The starting design is a 93-residue minibinder that lays its second helix across its target, a PIN family toxin component of a toxin-antitoxin system from Chloroflexota.

Target sequence: MADELKLVLDTQVFLRALINPKSAAGALFADWSHIFMLVTCDQIDAEILDVLQRPKIRAKFPQITDSLIEQTRKLLLLADRVVVNENDIDAICRDPKDDIFLACAKRSQANYLVSEDKDLLVLERHHTTRILNIIEMLTILRESNRAE

Starting design: MSEEKKEDKKKLKAIKKRLKKVLKKINELSEDKEESEESREKKIKKIGKKLKRLYIVFIWFMIHSDEDFKDEIMEIELFMFEIYIKFMKAVDQ

Predicted complex (target, then binder):
Amino acid sequence: MADELKLVLDTQVFLRALINPKSAAGALFADWSHIFMLVTCDQIDAEILDVLQRPKIRAKFPQITDSLIEQTRKLLLLADRVVVNENDIDAICRDPKDDIFLACAKRSQANYLVSEDKDLLVLERHHTTRILNIIEMLTILRESNRAE
Amino acid sequence: MSEEKKEDKKKLKAIKKRLKKVLKKINELSEDKEESEESREKKIKKIGKKLKRLYIVFIWFMIHSDEDFKDEIMEIELFMFEIYIKFMKAVDQ
């Protein structure tokens, strides 16, 4: 139960890591993806894949190729998946689109929800899930790692 | 070799090393006939999760890696397929 570290990432954190692998968000995956298990749901996957396919986004970030999108789809299929039904979604956030991350974290009993969104961060915790930013997550991973 | 290429080569070596450790655990699972079903099921679950994380590590590497590593990537893809087949056989026994 407690021997696997489970993370839910909000869409902006995931996309920032993917598009800019040298950023702090990118370091989360580059350095630590062998330690944590990504948790997702269909609604989060759909948002990620939708943003990656937007013509304005693809024009701004030419590294978003068809190959990158296909590999991202494969990666998301390998993540741990929970089913989030309409009844699982609590109306908590100012922006209702953010409620899906809380529901996903609750359904999976994720250890952390990683976000830079102040509306999520202000909650500090949702059930057993701690909500923290990228730097806080990296700090925990660095301090916890004895084998490397 | 550039610093970036040195780091990528180090990451590939780490992926291979971790895959070999998982393969060793799969072989041990296949050989231990006296283990309880509950203990065996827990090991299968742990191995499966570790494989999923390593596949994610590898896909992440492929998304961001230099073209220079194409042969090494293909080698790891074949090795991952071998490991997957052995794992599924071990689960079915």
């Amino acid at each position: 139960m407690a021997d696997e570290l489970k993370l839910v990432l909000d869409t902006q954190v995931f996309l920032r890591a993917l598009i800019n692998p040298k950023s702090a968000a990118g370091a989360l995956f580059a350095d630590w993806s062998h330690i944590f298990m990504l948790v997702t749901c269909d609604q989060i996957d759909a948002e990620i894949l939708d943003v990656l396919q937007r013509p304005k986004i693809r024009a701004k970030f030419p590294q978003i190729t068809d190959s990158l999108i296909e590999q991202t789809r494969k990666l998301l299929l390998l993540a741990d998946r929970v089913v989030v039904n309409e009844n699982d979604i609590d109306a908590i956030c100012r922006d209702p689109k953010d409620d899906i991350f809380l529901a996903c974290a609750k359904r999976s009993q994720a250890n952390y929800l990683v976000s830079e969104d102040k509306d999520l961060l202000v909650l500090e915790r949702h059930h057993t899930t701690r909500i923290l930013n990228i730097i806080e997550m990296l700090t925990i991973l660095r301090e916890s790692n004895r084998a490397e | 070799m550039s610093e970036e290429k040195k780091e990528d080569k180090k990451k590939l070596k780490a992926i291979k090393k971790r895959l070999k450790k998982v393969l060793k655990k799969i072989n041990e699972l296949s050989e231990d006939k006296e283990e309880s079903e509950e203990s065996r099921e827990k090991k299968i679950k742990k191995i499966g999760k570790k494989l999923k994380r390593l596949y994610i590590v590898f896909i992440w590497f492929m998304i961001h890696s230099d073209e220079d590593f194409k042969d090494e990537i293909m080698e790891i893809e074949l090795f991952m397929f071998e490991i997957y087949i052995k794992f599924m056989k071990a689960v079915d026994q």

Along that helix, the binder's Lys46, Lys49, Lys52 and Arg53 meet an acidic area formed by the target's Asp3, Glu4 and Asp80. Further on, binder residues from Tyr55 to His64 cover a largely nonpolar surface that includes the target's Leu18, Phe29, Leu75 and Leu78. From the first helix, binder Arg18 reaches target His34 and Glu148.

All structures here are computer models, and every effect on binding is predicted from them rather than measured. Each design makes one change to the parent sequence, meaning the best one so far, and is compared with it.

## Design 1: R53F

Phenylalanine replaces binder Arg53, which forms a salt bridge with target Glu4, hydrogen bonds to the backbone of target His34, and lies against His34, Phe36 and Met37. The change is predicted to impair binding severely and is dropped. The ring touches the target's Glu4, Phe36 and Met37 but makes neither polar interaction. Binder Arg18 also loses target His34, and binder Lys49 its bridge to target Asp80. Nonpolar contact seems a poor substitute for arginine's charge and hydrogen bonding.

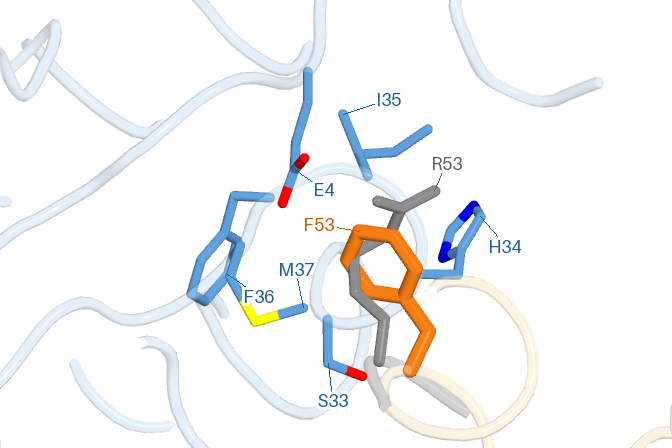
R53F is shown with the old side chain in gray, the new one in orange, and target residues including Glu4, His34, Phe36 and Met37 in blue. The close-ups each come from a single predicted structure, whose polar contacts are dashed; the description keeps to bonds found in a majority of the models.

## Design 2: H64F

Binder His64, here changed to phenylalanine, hydrogen bonds to the backbone of target Leu18 and rests against Leu18 and Pro21. The modelled interface deteriorates, so histidine stays. Phe64 leaves Leu18 and sits among the target's Pro21, Gly26, Phe29 and Ala30. Some contacts appear elsewhere, but binder Arg18 and Arg53 lose their hydrogen bonds to target His34, and binder Lys49 its bridge to target Asp80. This wider rearrangement may matter as much as the missing bond to Leu18.

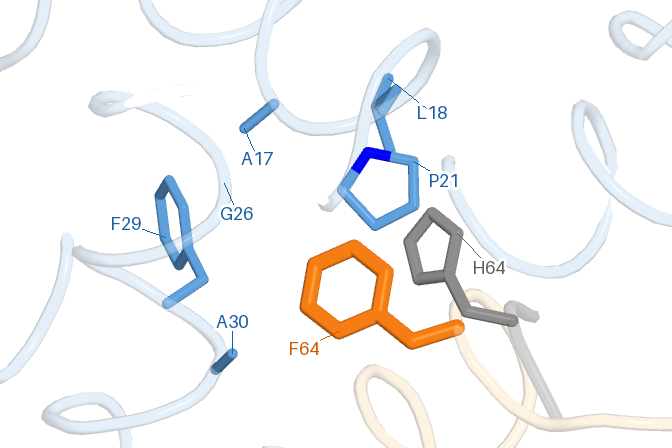
H64F is shown near target Leu18, Pro21, Gly26, Phe29 and Ala30.

## Design 3: K52E

This change reverses the charge of binder Lys52, which forms a salt bridge with target Asp80. The design comes out far behind in the prediction and is set aside. Glu52 places a negative charge close to Asp80, and the likely cost is that an attraction has become a repulsion.

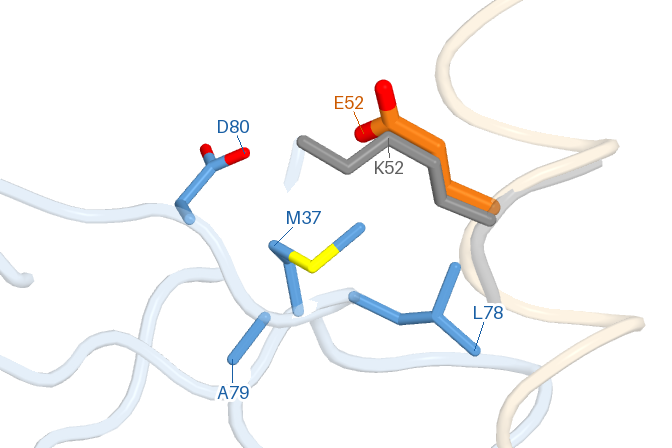
K52E is shown beside target Met37, Leu78, Ala79 and Asp80.

## Design 4: V57W

Binder Val57, a small side chain touching target Ser33 and His34, becomes tryptophan. The change is predicted to improve binding and enters the parent sequence. Trp57 keeps those contacts and adds a hydrogen bond to the backbone of target Ala30. On the first helix, binder Lys11 now also bonds to that backbone and pairs with target Asp31. The indole probably helps by carrying a hydrogen bond donor beyond valine's reach, though the Lys11 contacts may contribute too.

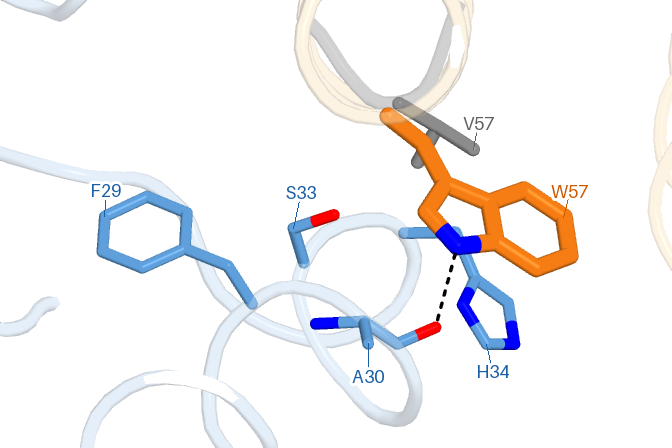
V57W is shown with target Phe29, Ala30, Ser33 and His34.

## Design 5: R53F

Phenylalanine is tried at position 53 with Trp57 now present. Binder Arg53 still pairs with target Glu4, bonds to the His34 backbone and touches His34, Phe36 and Met37. The change is strongly disfavored by the calculation and is not kept. Phe53 contacts only target Phe36 and Met37, while binder Trp57 loses its hydrogen bond and binder Lys11 its salt bridge. The same result in both backgrounds suggests a need for arginine's polar chemistry.

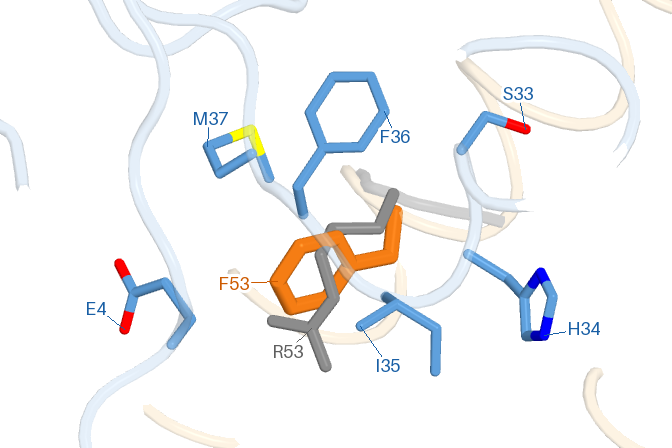
R53F is shown among target Glu4, His34, Phe36 and Met37.

## Design 6: K49H

Histidine replaces binder Lys49, which in this model of the parent sequence lies against target Glu4 and forms a salt bridge with it. Predicted binding is about the same, and lysine stays. His49 hydrogen bonds to target Glu4 and touches Met37, while binder Lys52 loses its bridge to target Asp80. The gains and losses may roughly cancel.

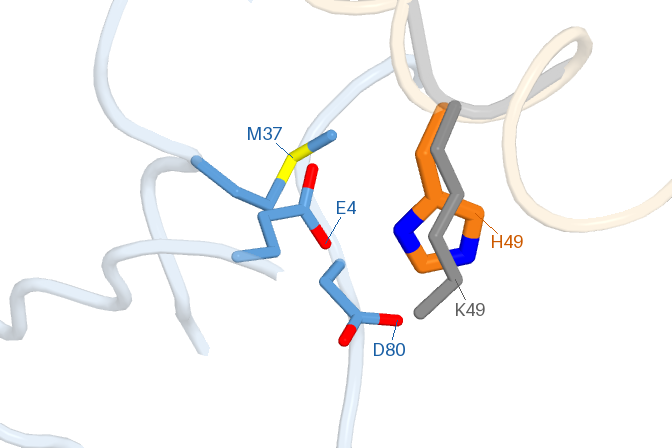
K49H is shown with target Glu4, Met37 and Asp80.

## Design 7: R53L

Leucine takes the place of binder Arg53, with its polar links to target Glu4 and His34 and its contact with Phe36 and Met37. The modelled interface deteriorates sharply, and arginine is retained. Leu53 touches target His34 and Met37 but offers no salt bridge or hydrogen bond. Since no contacts are lost elsewhere, this points more directly to the arginine's own interactions, which neither an aromatic nor an aliphatic group has replaced.

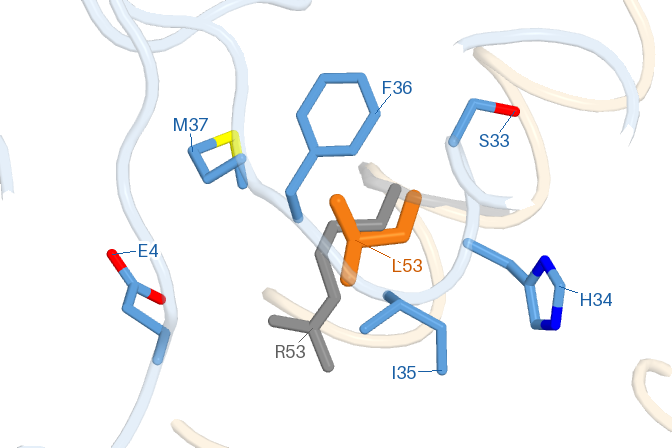
R53L is shown beside target Glu4, His34, Phe36 and Met37.

## Design 8: H64F

Binder His64, still bonded to the target's Leu18 backbone and touching Leu18 and Pro21, becomes phenylalanine in the Trp57 background. The design comes out level in the prediction, leaving the parent sequence unchanged. Phe64 gives up the hydrogen bond but stays against both target residues, and the polar contacts elsewhere survive. That may explain the contrast with design 2, and it suggests that the histidine's bond is not essential in itself.

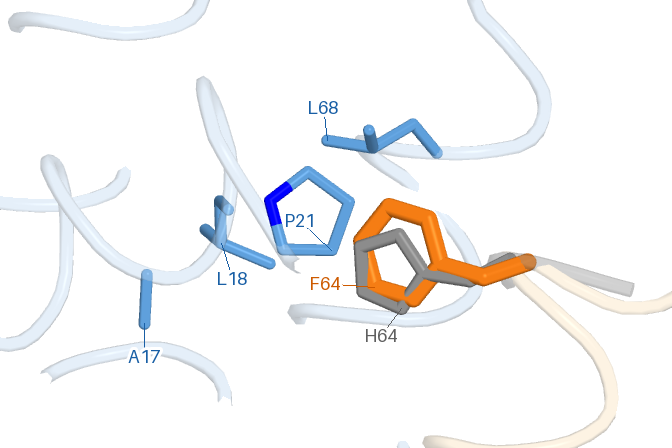
H64F is shown with target Ala17, Leu18, Pro21 and Leu68.

## Design 9: K46L

Binder Lys46 becomes leucine. It pairs with target Asp3 in the starting model but has no consistent partner in the parent sequence. The calculation shows no real preference, and the change is not adopted. Leu46 only grazes target Met1, so this position probably has little to gain or lose.

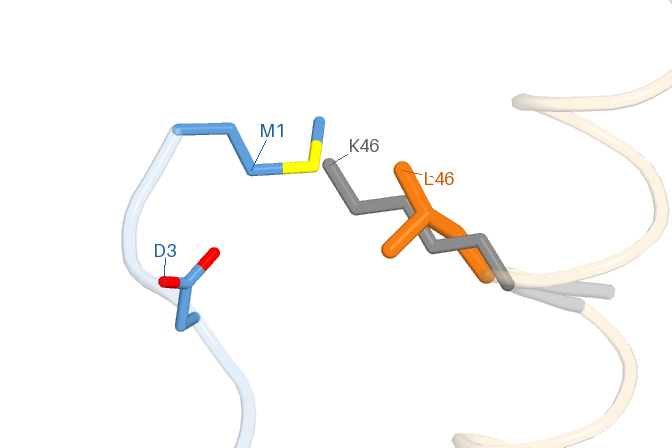
K46L is shown near target Met1 and Asp3.

## Design 10: I56M

Methionine replaces binder Ile56, which nestles against target Leu75 and Leu78. The change is predicted to impair binding and is discarded. Met56 keeps both leucines and also reaches target Leu38 and Ala79, but binder Ile59 loses target Gln71 and Lys74. The longer, more flexible side chain may disturb its neighbor's fit. Touching more residues need not make a better interface.

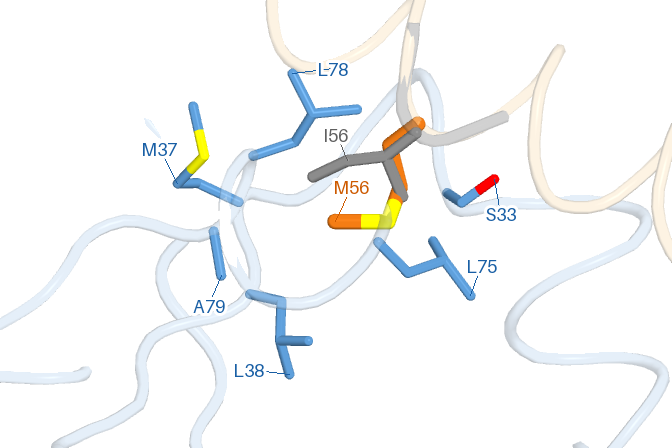
I56M is shown among target Leu38, Leu75, Leu78 and Ala79.

## Design 11: E4D

The binder's own Glu4, on the first helix, forms a salt bridge with target Lys22 and is here shortened to aspartate. The modelled interface holds steady, and glutamate stays. Asp4 makes the same bridge, which apparently tolerates either length.

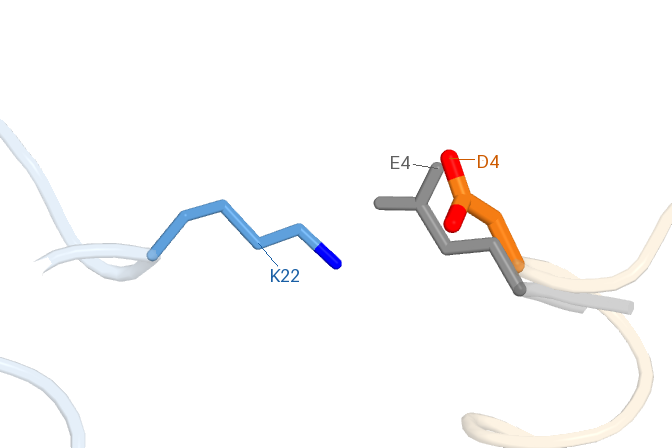
The binder change E4D is shown with target Lys22.

## Design 12: I59L

Binder Ile59, lying along the target's Gln71, Lys74 and Leu75, becomes its isomer leucine. This design comes out behind in the prediction, so isoleucine remains. Leu59 keeps target Lys74 and Leu75 but trades Gln71 for Leu78. With size and hydrophobicity nearly equal, the position of the branch probably decides the fit against this target helix.

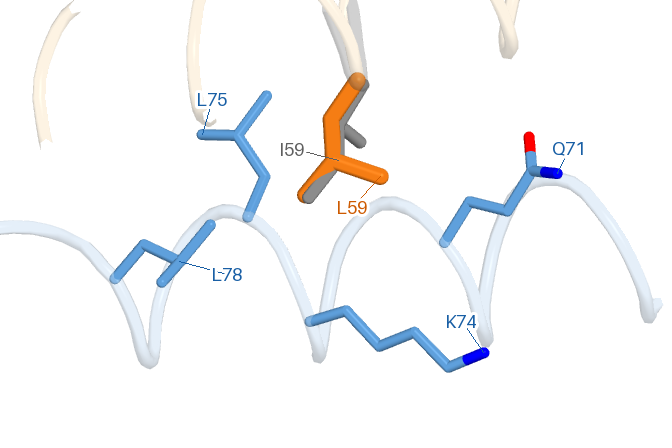
I59L is shown beside target Gln71, Lys74, Leu75 and Leu78.

## Design 13: E4T

Threonine removes the charge with which binder Glu4 pairs with target Lys22. Predicted binding hardly moves, and the parent sequence stands. Thr4 merely brushes Lys22. Together with E4D, this suggests that the bridge contributes little, as is common for ion pairs exposed to water.

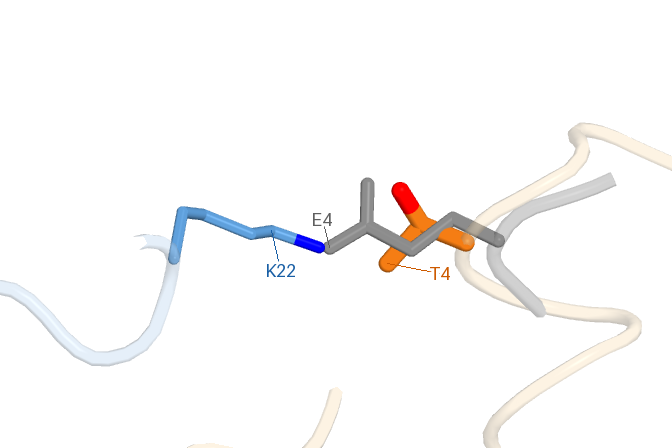
The binder change E4T is shown with target Lys22.

## Design 14: W60Y

Tyrosine replaces binder Trp60, which sits among the target's Ala17, Leu18, Phe29 and Leu75. The change is favored by the calculation and joins V57W in the parent sequence. Tyr60 hydrogen bonds to the backbone of target Ala17 and touches Ala17, Phe29 and Ala30, giving up both leucines. Binder Ile63 also loses target Leu18. The likely benefit is a hydroxyl that finds a backbone partner while the ring preserves aromatic contact.

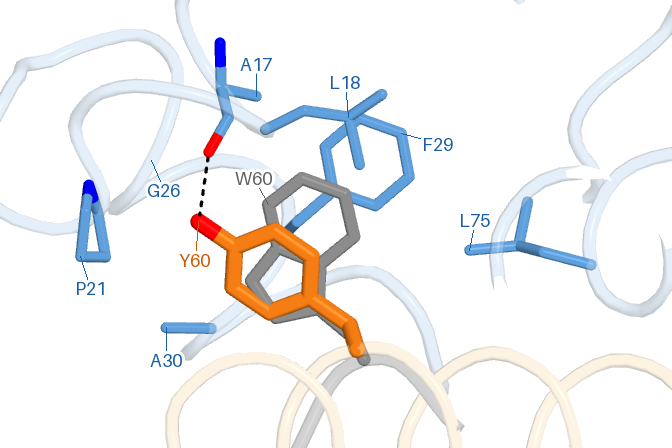
W60Y is shown among target Ala17, Leu18, Phe29, Ala30 and Leu75.

## Design 15: K49S

Binder Lys49, now touching target Glu4 and paired with target Asp80, is shortened to serine. The prediction is essentially unchanged, and serine is not carried forward. Ser49 loses the salt bridge but hydrogen bonds to target Glu4. As with histidine, another polar side chain seems adequate here.

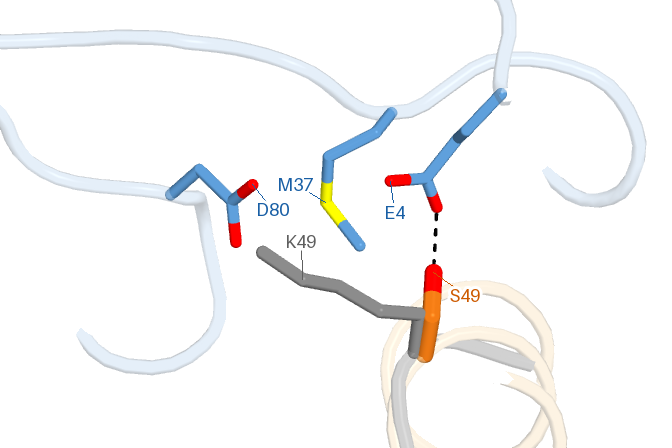
K49S is shown with target Glu4, Met37 and Asp80.

## Design 16: Y55A

Alanine replaces binder Tyr55, which leans on target Leu78. The design comes out about even with the parent sequence, which is retained. Ala55 still touches Leu78, suggesting that the ring adds little. Binder Glu4 loses its bridge to target Lys22, a contact that already looks dispensable from design 13.

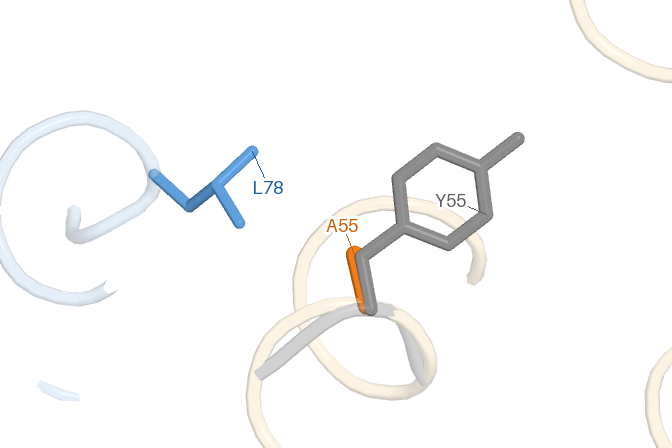
Y55A is shown beside target Leu78.

## Design 17: K52I

Binder Lys52, which pairs with target Asp80 and now also touches target Met37, becomes isoleucine. The change is disfavored by the calculation, and lysine stays. Ile52 contacts target Met37 and Leu78, but the bridge to Asp80 is gone, as is the one from binder Lys49. Removing the charge is costly here, and reversing it in design 3 is very costly, so a positive charge is probably what this position needs.

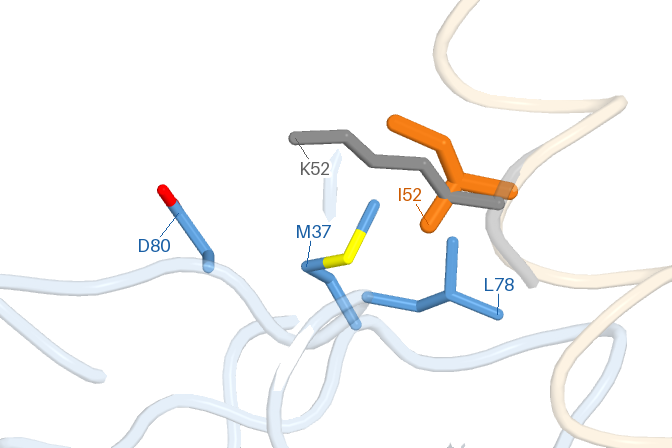
K52I is shown with target Met37, Leu78 and Asp80.

## The resulting design

The best design overall carries V57W and W60Y. It comes out ahead of the starting design in the prediction, and its interface is modelled with confidence.

Final sequence: MSEEKKEDKKKLKAIKKRLKKVLKKINELSEDKEESEESREKKIKKIGKKLKRLYIWFIYFMIHSDEDFKDEIMEIELFMFEIYIKFMKAVDQ

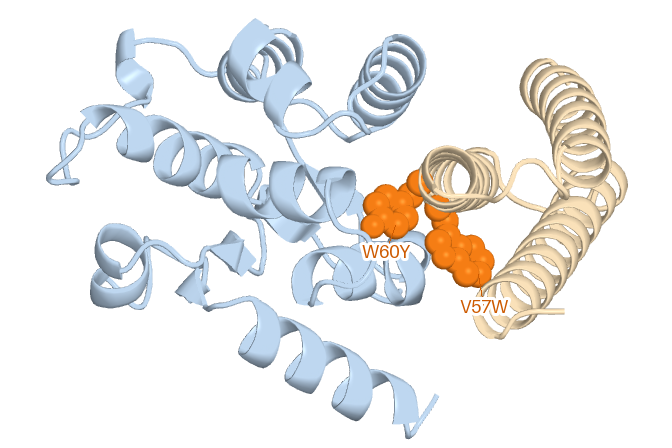
The whole final complex is shown with the target in pale blue, the binder in pale orange, and the changed side chains, Trp57 and Tyr60, as orange spheres.

## What this target wants from a binder

The predictions favor a helix with positive charges at binder positions 52 and 53: lysine facing target Asp80, and arginine linking target Glu4 to the His34 backbone. They also favor aromatic side chains that can hydrogen bond to the target's backbone, with binder Trp57 reaching Ala30 and binder Tyr60 reaching Ala17. At binder positions 56 and 59, isoleucine is preferred over the alternatives tried against the target helix running through Gln71, Leu75 and Leu78.

Binder positions 4, 46, 49 and 55 tolerate the changes tested without predicted gain. Histidine is the safer choice at 64, where phenylalanine is neutral or unfavorable depending on the background. The calculations argue against reshaping the isoleucines at 56 and 59 or removing the charge at 52, and most strongly against an acidic residue at 52 or a nonpolar one at 53.